# Recognizing a Mixed Acidic and Hydrophobic Helical Surface

## The site and its chemistry

A protein surface that is part charged and part greasy poses a divided problem. Its acidic stretch calls for positive charge and hydrogen bonds, its nonpolar stretch for hydrophobic side chains, and one binder must satisfy both at once. The target here is a HigA-family addiction module antidote protein from Pseudomonadota, the antitoxin half of a bacterial toxin–antitoxin pair. The binder is an antibody Fv, with a heavy chain (HC) and a light chain (LC).

Target sequence: MRKTSRSRTTTKSAGVRTPTHRISTHPGEILKEEFLDPHGLSINRAASLMRVTADRVSKITRRERSITADTAMRLSRLLGTTAEFWLNLQMAYDLSKARQEIYKKVEREVIPLAEDVA

Starting Fv, both chains: VH: QVQLQQSGPELVRPGVSVKISCKGSGHSFNFQPMHWVRQSHVKSLEWIGVIQPSLGSTNYNQRFKGKATMTVDKSSSTAYLELARLTSEDSAIYYCSRRDLGPGGLKIYWGQGTTLTVSS VL: DIMLTQSPLSLPVSLGDQASISCRSSQGFLNDYGKSNLEWYLQKPGQSPKLLIYKVSDRDSGVPDRFSGSGSGTDFILKISRVEAEDLGVYYCFQQYKRLMTFGGGTKLEIK

This is the structural model for those sequences.
């Protein structure tokens, strides 16, 4: 966690294009809102083209399932993105969510090595 | 950093067609949707449509169906807008725009605009 | 299908004033995630539009915090807490919902 966590408004107000706010958008929401719906591409059709189950794609778009490397590679081939595009979105979502939900527990339970050794 | 460079101004007579280009550089052109927007003195900003470069799939504003045709050339990272049967009401500045969603949020890139003048 | 009506069409101000610009839609546009994809753009003379606000209230990077967006349902507002010279130009709202994308008619922010 950066020092900017001591003042979120400071990071937000620095004029840098950094979303200072909390949970990043789930990549499944981005998939649906930017790649599927604007072009009328249904979940069933996308799943068929990706050669995966409709349930897998549906759960991703409902933010109930993570994008794995396998899914990212299939999306990248279908949509012309990189696989990294999807995995970076998933990482940002996972970390932003974990920061909100478990960071204080981790901070309490895990002592930095330099402090612990000393 | 994405940059969008559009073709130069066009002065044409009514009834002809014109094809405007939008060349992308920087990040890969072909994985994020490209929008076309026009701006006239009378109607201000109007959304023309969006094309998904990888699939070539399009979604047109109903008002521009039959008027506008969007295509892409992935090998040159260039999007095209063709306008048919031009009238003076098509005189406007035409923009390409690209929406990039990333972990830090939404970034939107615009071309510099292409001025089209249709005069008789 | 979704119309965006901005008001006022012209907003004369003095530097340092607060400014408020309204965008009203003909219908609600909550997506499947319970969000309205409403954006605000500023177009300065001779330039392309630039994004200020997305998802109603999220500032784009580099946008000063004197800009704020709010609203829900069909009524949305962009506020500028203290207008500076660099803020002058035409403001547009924009919505994206399913296959529908629409701009508002614009609001010109200008010096009295």
């Amino acid at each position: 966690m950066r020092k900017t966590s001591r003042s979120r408004t400071t990071t937000k107000s620095a004029g840098v294009r950094t979303p200072t706010h909390r949970i990043s958008t789930h990549p499944g929401e981005i998939l649906k809102e930017e790649f599927l719906d604007p072009h009328g591409l249904s979940i069933n059709r996308a799943a068929s083209l990706m050669r995966v189950t409709a349930d897998r794609v549906s759960k991703i778009t409902r933010r109930e399932r993570s994008i794995t490397a396998d899914t990212a590679m299939r999306l990248s081939r279908l949509l012309g993105t990189t696989a990294e595009f999807w995995l970076n979105l998933q990482m940002a979502y996972d970390l932003s969510k974990a920061r909100q939900e478990i960071y204080k527990k981790v901070e309490r339970e895990v002592i930095p090595l330099a402090e612990d050794v000393a | 950093q994405v940059q969008l460079q559009q073709s130069g101004p066009e002065l044409v007579r009514p009834g002809v067609s014109v094809k405007i280009s939008c060349k992308g550089s920087g990040h890969s052109f072909n994985f994020q949707p490209m929008h076309w927007v026009r701006q006239s003195h009378v109607k201000s900003l109007e959304w023309i449509g969006v094309i998904q470069p990888s699939l070539g799939s399009t979604n047109y504003n109903q008002r521009f169906k039959g008027k506008a045709t969007m295509t892409v050339d992935k090998s040159s990272s260039t999007a095209y807008l063709e306008l048919a049967r031009l009238t003076s009401e098509d005189s406007a500045i035409y923009y390409c725009s690209r929406r990039d969603l990333g972990p830090g949020g939404l970034k939107i890139y615009w071309g510099q605009g292409t001025t089209l003048t249709v005069s008789s | 299908d979704i119309m965006l009506t901005q008001s006022p069409l012209s907003l004369p101000v003095s530097l340092g004033d607060q400014a408020s610009i309204s965008c009203r839609s003909s219908q609600g546009f909550l997506n499947d995630y319970g969000k309205s994809n409403l954006e605000w753009y500023l177009q300065k003379p001779g330039q392309s539009p630039k994004l200020l606000i997305y998802k109603v209230s999220d500032r784009d990077s580099g946008v000063p915090d004197r800009f704020s967006g709010s609203g829900s349902g069909t009524d949305f507002i962009l506020k500028i807490s203290r207008v500076e010279a660099e803020d002058l130009g035409v403001y547009y709202c924009f919505q994206q919902y399913k296959r529908l994308m629409t701009f508002g008619g614009g609001t010109k922010l200008e010096i009295k």

Residues are numbered sequentially along each chain, not by an antibody scheme. The structures and binding effects described here are all computed; none has been measured in a laboratory.

On the target, Glu29, Glu33, Glu34 and Asp37 form the acidic part, with Lys32 and Arg63 close by. Leu78, Leu79, Phe85, Leu89 and Ala92 supply nonpolar surface, and Pro38 and His39 add a further contact area. In the starting model the LC mostly covers the acidic side: LC Asp32 pairs with target Lys32, LC Lys98 with target Asp37, and LC Tyr33 lies among Glu29, Lys32, Glu33, Thr61 and Arg63. The HC covers the rest through Phe31, CDR-H2 and CDR-H3. Each variant below is compared with the parent, meaning the best design up to that point.

## The flanks: CDR-H1 and CDR-L1

The first variant combines HC F31H in CDR-H1 with LC K35E in CDR-L1. Against the parent, the predicted binding advantage goes to the parent. HC Phe31 lies against target Thr81 and Phe85; His31 keeps only Thr81. LC Lys35 forms a salt bridge with target Glu29, though it also sits near the like-charged Arg63, whereas Glu35 faces Glu29 with the same negative charge. Elsewhere, LC Lys98 loses its packing against Asp37. Charge repulsion at Glu29 is a likely contributor, but the pair does not show how much each substitution matters. The starting design remains the parent.

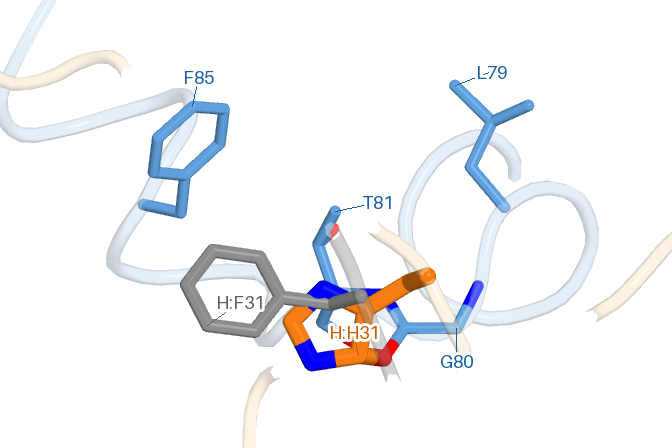
HC F31H near target Leu79, Gly80, Thr81 and Phe85, with the old side chain in gray, the new one in orange and target residues in blue. The close-ups each come from a single predicted structure, whose polar contacts are dashed; some don't hold up in repeat predictions, and the text doesn't count them.

## The CDR-H2 loop

The next variant carries HC S54G, in CDR-H2. Looking at this substitution, the predicted binding verdict is favorable. Ser54 rests against target Gly80, and Gly54, with no side chain, only grazes it. The neighboring HC Leu55 meanwhile gains contact with target Leu78. A plausible reading is that a small polar contact is given up for a nonpolar one, which suits this leucine-rich stretch. S54G is carried forward into the new parent.

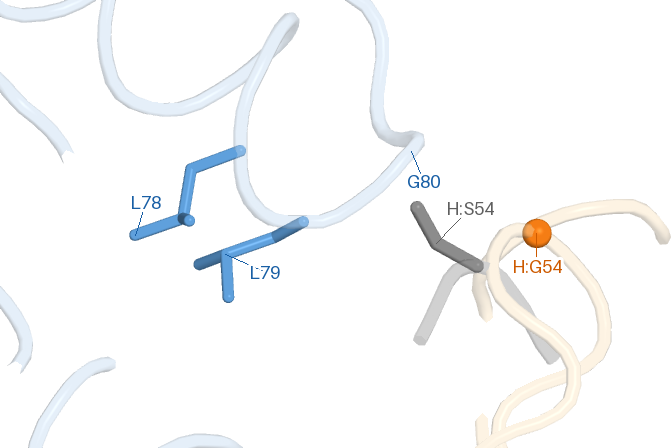
HC S54G near target Leu78, Leu79 and Gly80.

HC N30T in CDR-H1 and HC Q52Y in CDR-H2 come next, together. Binding with the pair is predicted to improve. Asn30 only brushes target Gly80, and Thr30 has no lasting contact with the target. Gln52 touches target Phe35 and His39; Tyr52 keeps His39. Around them, HC Phe31 gains Thr82, HC Leu55 trades Leu78 for His39, and HC Leu101 gains Phe85. There are losses too: the hydrogen bond from HC Asn59 to the backbone of Pro38 and the salt bridge between HC Arg99 and Glu34. An aromatic ring beside His39 may suit the site better than an amide, though the two substitutions are not separated here. Both join S54G in the parent.

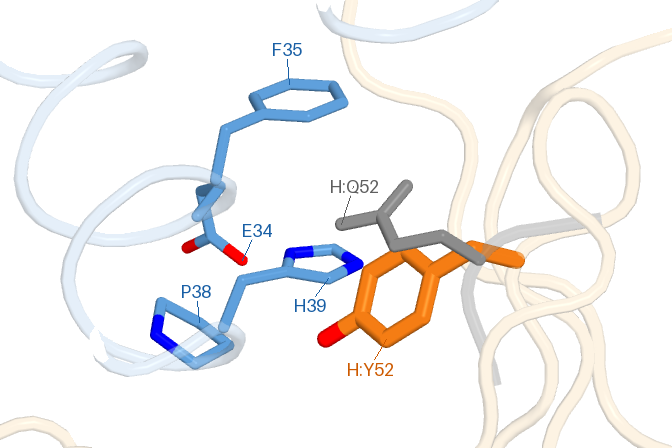
HC Q52Y near target Glu34, Phe35, Pro38 and His39.

## The CDR-H3 tip and CDR-H1

HC P103F is a single substitution near the tip of CDR-H3. Against the parent, the parent has the predicted binding advantage. Pro103 lies against target Asn88; Phe103 keeps that contact and adds Ala92. The contacts therefore do not explain the result, since the larger aromatic side chain touches more of the target and is still ranked lower. The parent is unchanged.

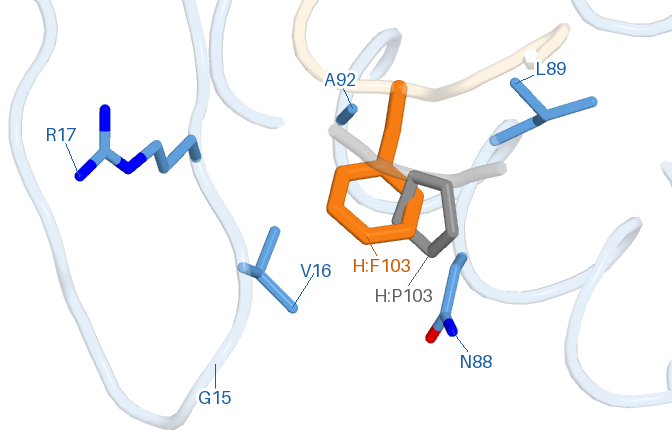
HC P103F near target Gly15, Val16, Arg17, Asn88, Leu89 and Ala92.

The same P103F now appears beside HC F31Y. Looking at the two together, the predicted binding verdict is unfavorable. Tyr31 holds all of Phe31's contacts, with Thr81, Thr82 and Phe85, and Phe103 again reaches both Asn88 and Ala92. HC Tyr52 even gains a hydrogen bond to the backbone of Glu34 and packing against Phe35, while HC Leu101 gains Ile30. Nothing in these contacts accounts for the loss. P103F also loses alone, so the variant does not reveal what F31Y does by itself. The parent stands.

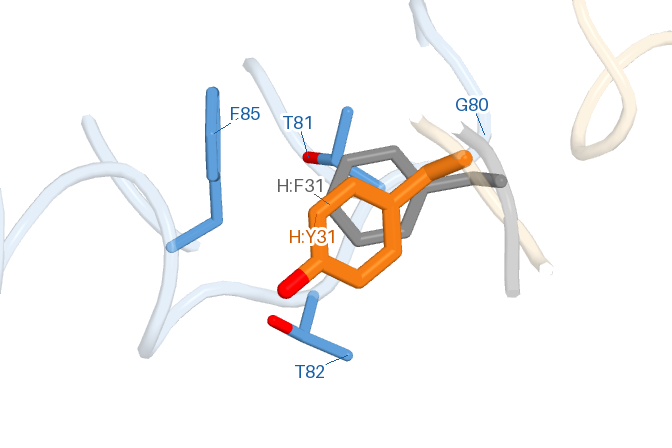
HC F31Y near target Gly80, Thr81, Thr82 and Phe85.

HC P33S changes a CDR-H1 residue that has no lasting contact with the target. Binding with P33S is predicted to worsen. Ser33 makes no steady contact either, so any effect must be indirect. HC Pro103 gains a hydrogen bond from its own backbone to target Ser24, along with contact to Ala92, but HC Leu101 loses target Phe85. That lost nonpolar contact is one possible reason. The parent keeps Pro33.

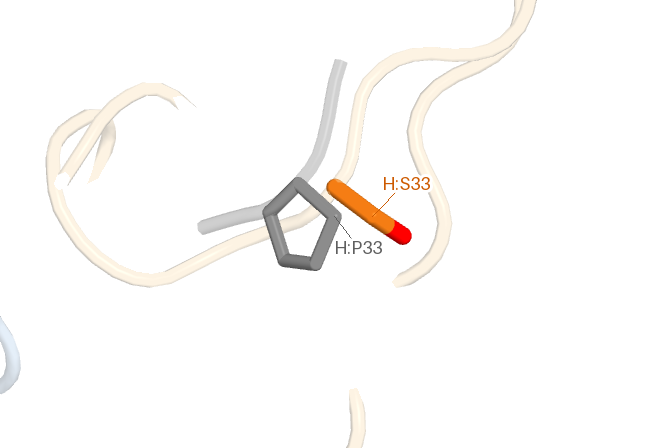
HC P33S, with no target residue close enough to be drawn.

## The acidic helix and its surroundings

LC K35N returns to the position in CDR-L1 where glutamate was tried earlier. Against the parent, the predicted binding is a tie. In the current parent, Lys35 no longer holds a lasting salt bridge with target Glu29, and Asn35 merely grazes that residue. Exchanging an unpaired positive charge for a neutral polar group probably costs little here because there is no firm interaction to lose. The parent is retained.

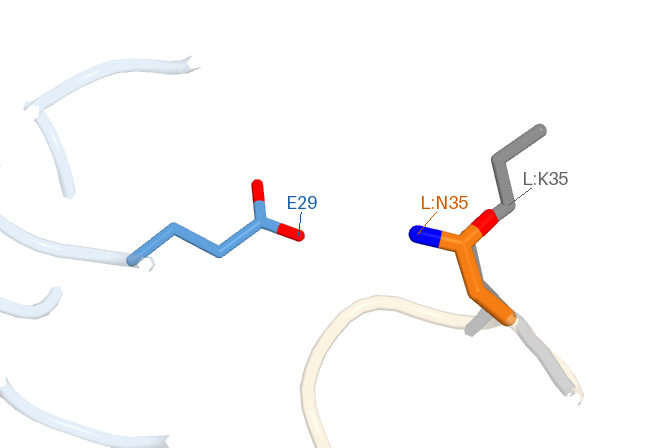
LC K35N near target Glu29.

HC L101Y places a larger, partly polar side chain in the middle of CDR-H3. Looking at L101Y, the predicted binding verdict is neutral. Leu101 packs against target Glu34 and Phe85. Tyr101 keeps both, adds Ile30 and forms a hydrogen bond to Glu34, while HC Tyr52 gains Phe35 and a hydrogen bond to the backbone of Glu34. Tyrosine can serve both the nonpolar and the acidic neighbors, which may be why it is tolerated, yet the added contacts bring no predicted gain. Leu101 stays in the parent.

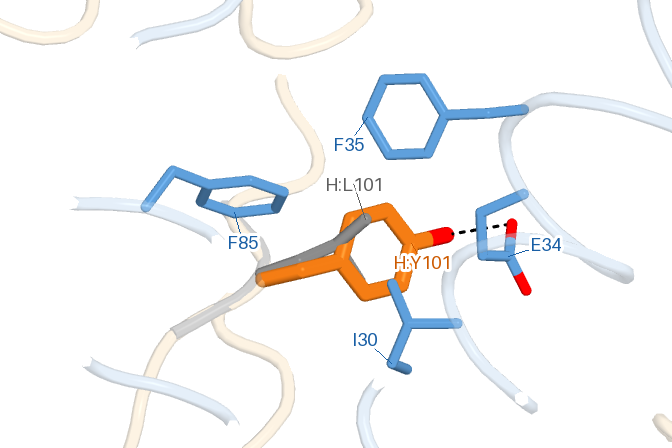
HC L101Y near target Ile30, Glu34, Phe35 and Phe85.

HC Y52D in CDR-H2 is paired with LC Q96T in CDR-L3. Binding with this pair is predicted to worsen. Tyr52 packs against target His39, whereas Asp52 only skims Phe35 and His39. LC Gln96 hydrogen-bonds to target Glu34, and Thr96 has no steady contact. HC Leu55 also loses Gly80, and LC Tyr33 loses its hydrogen bond to the backbone of Gly28; a new hydrogen bond from LC Lys55 to Thr25 does not make up the difference. A small charged side chain is probably a poor stand-in for an aromatic ring at His39, but the loss of Gln96 may matter as well. Neither substitution is kept.

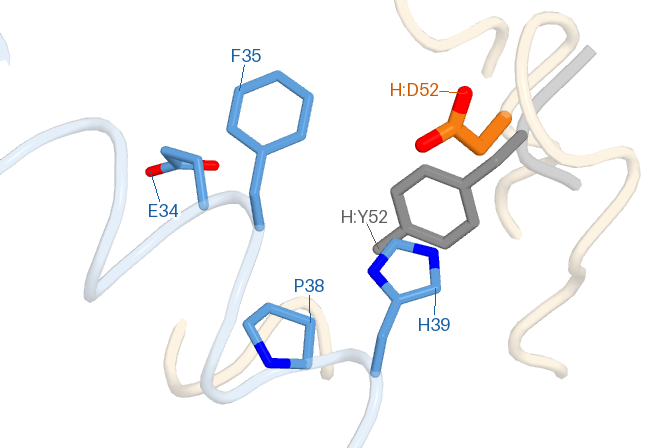
HC Y52D near target Glu34, Phe35, Pro38 and His39.

## CDR-H3 glycines and neighboring positions

HC G104Y in CDR-H3 is combined with LC D58Y in CDR-L2. Against the parent, the pair comes out level in predicted binding. Neither Gly104 nor Asp58 has a lasting target contact. Tyr104 reaches Ala92 and Tyr58 reaches Arg22, while HC Leu101 gains Phe35 and HC Pro103 makes a hydrogen bond from its backbone to Ser24. Both new rings find something to touch, but these contacts may lie too far toward the edge to add much. The parent is unchanged.

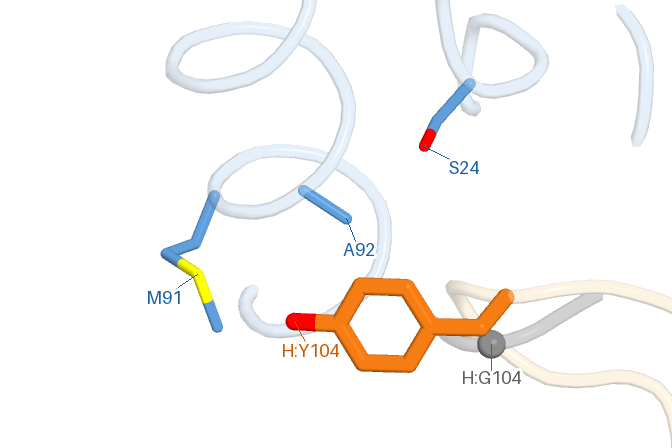
HC G104Y near target Ser24, Met91 and Ala92.

HC G104Y is then made alone. Looking at it in isolation, the predicted binding verdict is again neutral. Tyr104 lies against target Ala92, as it does in the pair, and HC Leu101 again gains Phe35. Alanine offers a tyrosine only a small nonpolar surface, which may be why the new contact counts for little. Since the result is a tie with or without D58Y, that LC substitution shows no clear effect either. Gly104 remains.

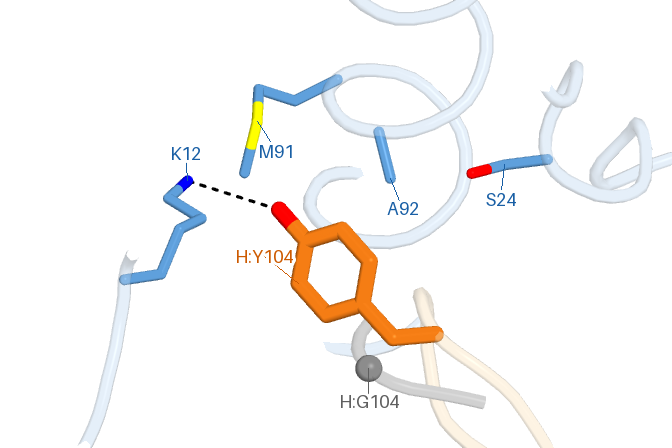
HC G104Y near target Lys12, Ser24, Met91 and Ala92.

HC F31Q and HC G102S form the next variant. Binding with the two together is predicted to hold. Gln31 keeps Phe31's contacts with target Thr81 and Phe85 but gives up Thr82, and Ser102, like Gly102, barely reaches Leu89. HC Tyr52 gains Glu34, including a hydrogen bond to its backbone, and Phe35. Against this, HC Leu55 loses His39 and HC Pro103 loses Asn88. These gains and losses may offset one another. The parent stays as it is.

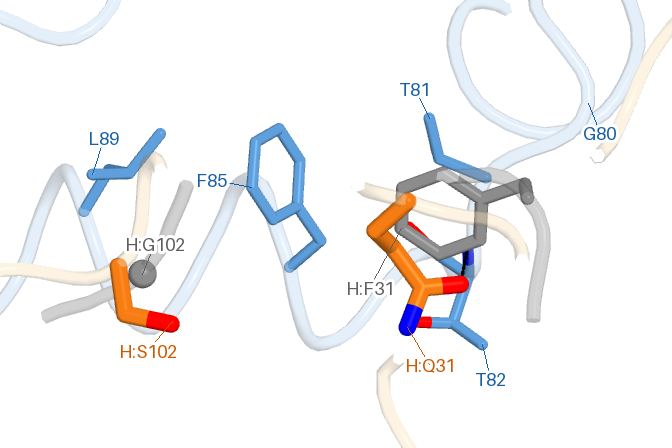
HC F31Q and G102S near target Gly80, Thr81, Thr82, Phe85 and Leu89.

HC G102Y is joined by LC Q96E in CDR-L3. Against the parent, the parent is predicted to bind better. Tyr102 touches Leu89 no more firmly than glycine does, and Glu96 loses the hydrogen bond that Gln96 makes to target Glu34. The whole modelled arrangement shifts: LC Arg99 gains a salt bridge with Asp37, but HC Leu55 loses Leu79 and Gly80, and HC Phe31 loses Thr82. Repulsion between Glu96 and the acidic Glu34 is a reasonable suspect, although G102Y cannot be excluded. Both substitutions are left behind.

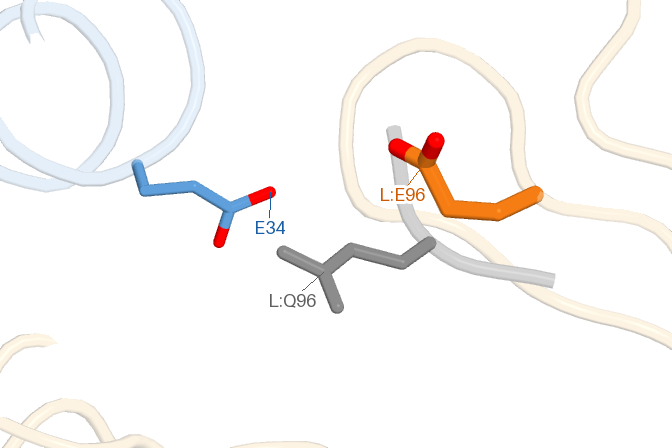
LC Q96E near target Glu34.

## The leucine turn and the light-chain aromatic

HC F31P and HC L55Y change two nonpolar residues on the same side of the interface. Looking at this pair, the predicted binding verdict is neutral. Pro31 keeps target Thr81 and Phe85 without Thr82. Leu55 packs against His39, Leu79 and Gly80; Tyr55 drops His39 but hydrogen-bonds to the backbone of Arg77. HC Tyr52 also gains Phe35 and a hydrogen bond to the backbone of Glu34. The replacements remain largely nonpolar, which may be enough to preserve the fit. The parent is kept.

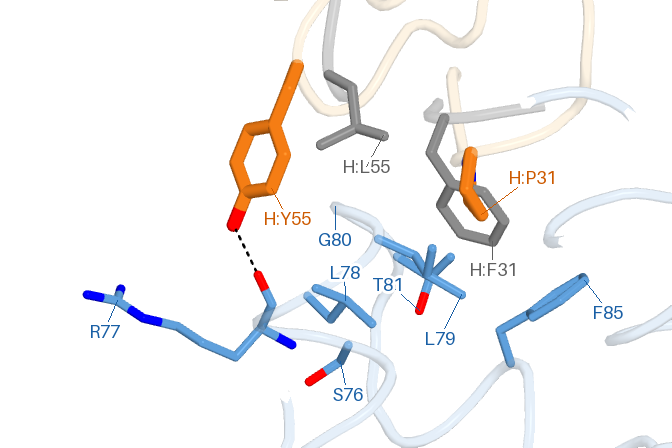
HC L55Y and F31P near target Ser76, Arg77, Leu78, Leu79, Gly80, Thr81 and Phe85.

HC P103G in CDR-H3 is made with LC Y33W in CDR-L1. Binding with this pair is predicted to worsen. Gly103 loses the packing on target Asn88 and only grazes Ser24 and Leu89. Trp33 retains all of Tyr33's packing and the hydrogen bond to the backbone of Thr61, but not the one to the backbone of Gly28. HC Tyr52 gains several contacts, while HC Leu55 loses His39. Glycine has no side chain with which to cover Asn88, a possible cause, but the share of each substitution is unknown. The parent retains Pro103 and Tyr33.

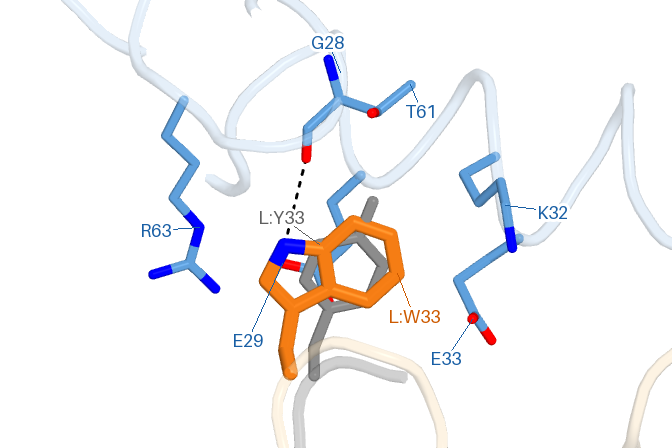
LC Y33W near target Gly28, Glu29, Lys32, Glu33, Thr61 and Arg63.

LC N31R adds a positive charge to CDR-L1. Against the parent, it is predicted to bind about equally well. Asn31 packs against target Glu33, and Arg31 makes no steady contact of its own. LC Lys55, however, gains salt bridges with Glu29 and Glu33, while LC Tyr33 loses its hydrogen bond to the backbone of Gly28. The new charge pairs may compensate for what is lost. Asn31 stays.

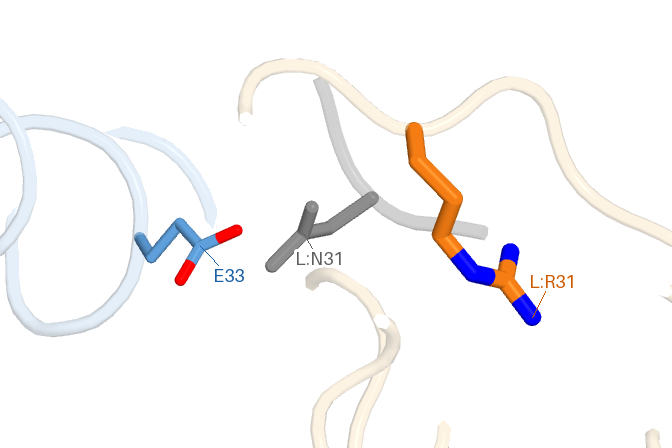
LC N31R near target Glu33.

HC Y52I tests CDR-H2 position 52 on its own. Looking at Y52I, the predicted binding verdict is unfavorable. Tyr52 packs against target His39; Ile52 touches both His39 and Phe35, yet the modelled arrangement shifts. HC Asn59 regains its hydrogen bond to the backbone of Pro38, and LC Asn37 gains one to Glu33, but HC Leu55 loses His39 and Gly80, and HC Phe31 loses Thr82. Isoleucine is nonpolar but not aromatic, so the ring itself may be what matters. Tyr52 is retained.

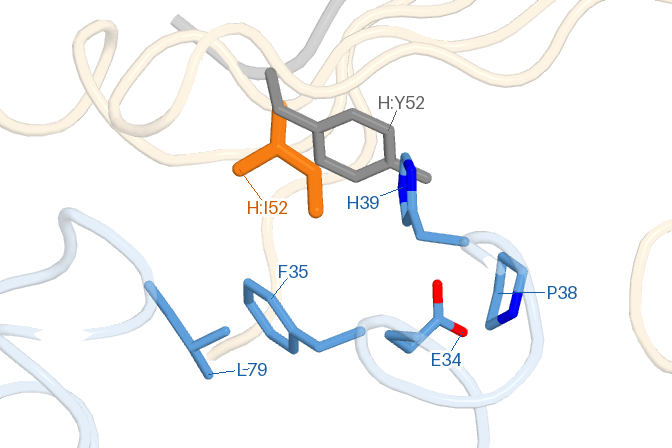
HC Y52I near target Glu34, Phe35, Pro38, His39 and Leu79.

The best design overall is therefore the parent that combines HC N30T, Q52Y and S54G with an unchanged LC. It is predicted to bind far better than the starting Fv, though its modelled interface carries only moderate confidence.

Best Fv, both chains: VH: QVQLQQSGPELVRPGVSVKISCKGSGHSFTFQPMHWVRQSHVKSLEWIGVIYPGLGSTNYNQRFKGKATMTVDKSSSTAYLELARLTSEDSAIYYCSRRDLGPGGLKIYWGQGTTLTVSS VL: DIMLTQSPLSLPVSLGDQASISCRSSQGFLNDYGKSNLEWYLQKPGQSPKLLIYKVSDRDSGVPDRFSGSGSGTDFILKISRVEAEDLGVYYCFQQYKRLMTFGGGTKLEIK

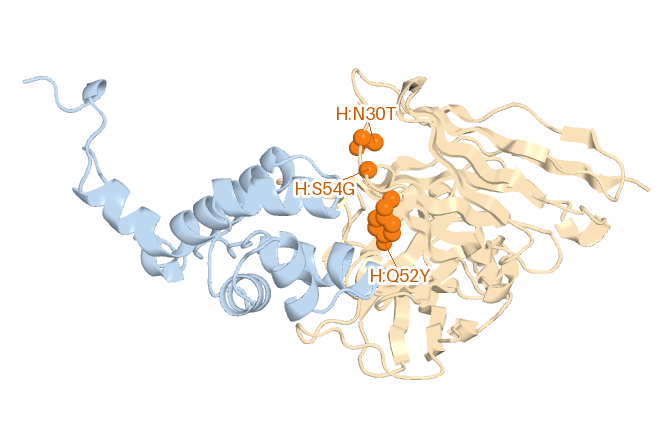
The whole complex, with the target in pale blue, the binder in pale orange, and the side chains that differ from the start as orange spheres.

## What this target wants from a binder

The predictions favor an aromatic side chain at HC position 52, beside target His39. Tyrosine arrives there in a winning pair, isoleucine alone loses, and aspartate loses in a pair. They also favor glycine at HC position 54, next to a leucine at 55 that covers Leu79 and Gly80; tyrosine at 55 is tolerated alongside F31P. Thr30 came with Tyr52, so its own value is unknown.

At HC position 31, phenylalanine covers Thr81, Thr82 and Phe85. Glutamine and proline tie in pairs, so the aromatic ring does not look essential. In CDR-H3, leucine or tyrosine serves at 101 against Glu34 and Phe85. Proline is the safer choice at 103: phenylalanine loses there alone, and glycine loses in a pair. Filling Gly104 with tyrosine brings no expected gain. Pro33 in CDR-H1 is worth keeping even though it does not touch the target.

On the acidic side, the best model relies on LC Asp32 paired with Lys32, LC Lys98 paired with Asp37, and LC Tyr33 across the helix. The two charged residues were never varied, and Tyr33 changed only in a losing pair. LC Gln96 is best left as a neutral hydrogen-bonding partner for Glu34, since both of its replacements occur in losing pairs. LC positions 31 and 35 are more forgiving, accepting arginine and asparagine respectively. The main thing to avoid is new negative charge facing the glutamates: each such case loses, though always alongside another substitution. Extra contacts alone are a poor guide, as several variants gain them without any predicted benefit.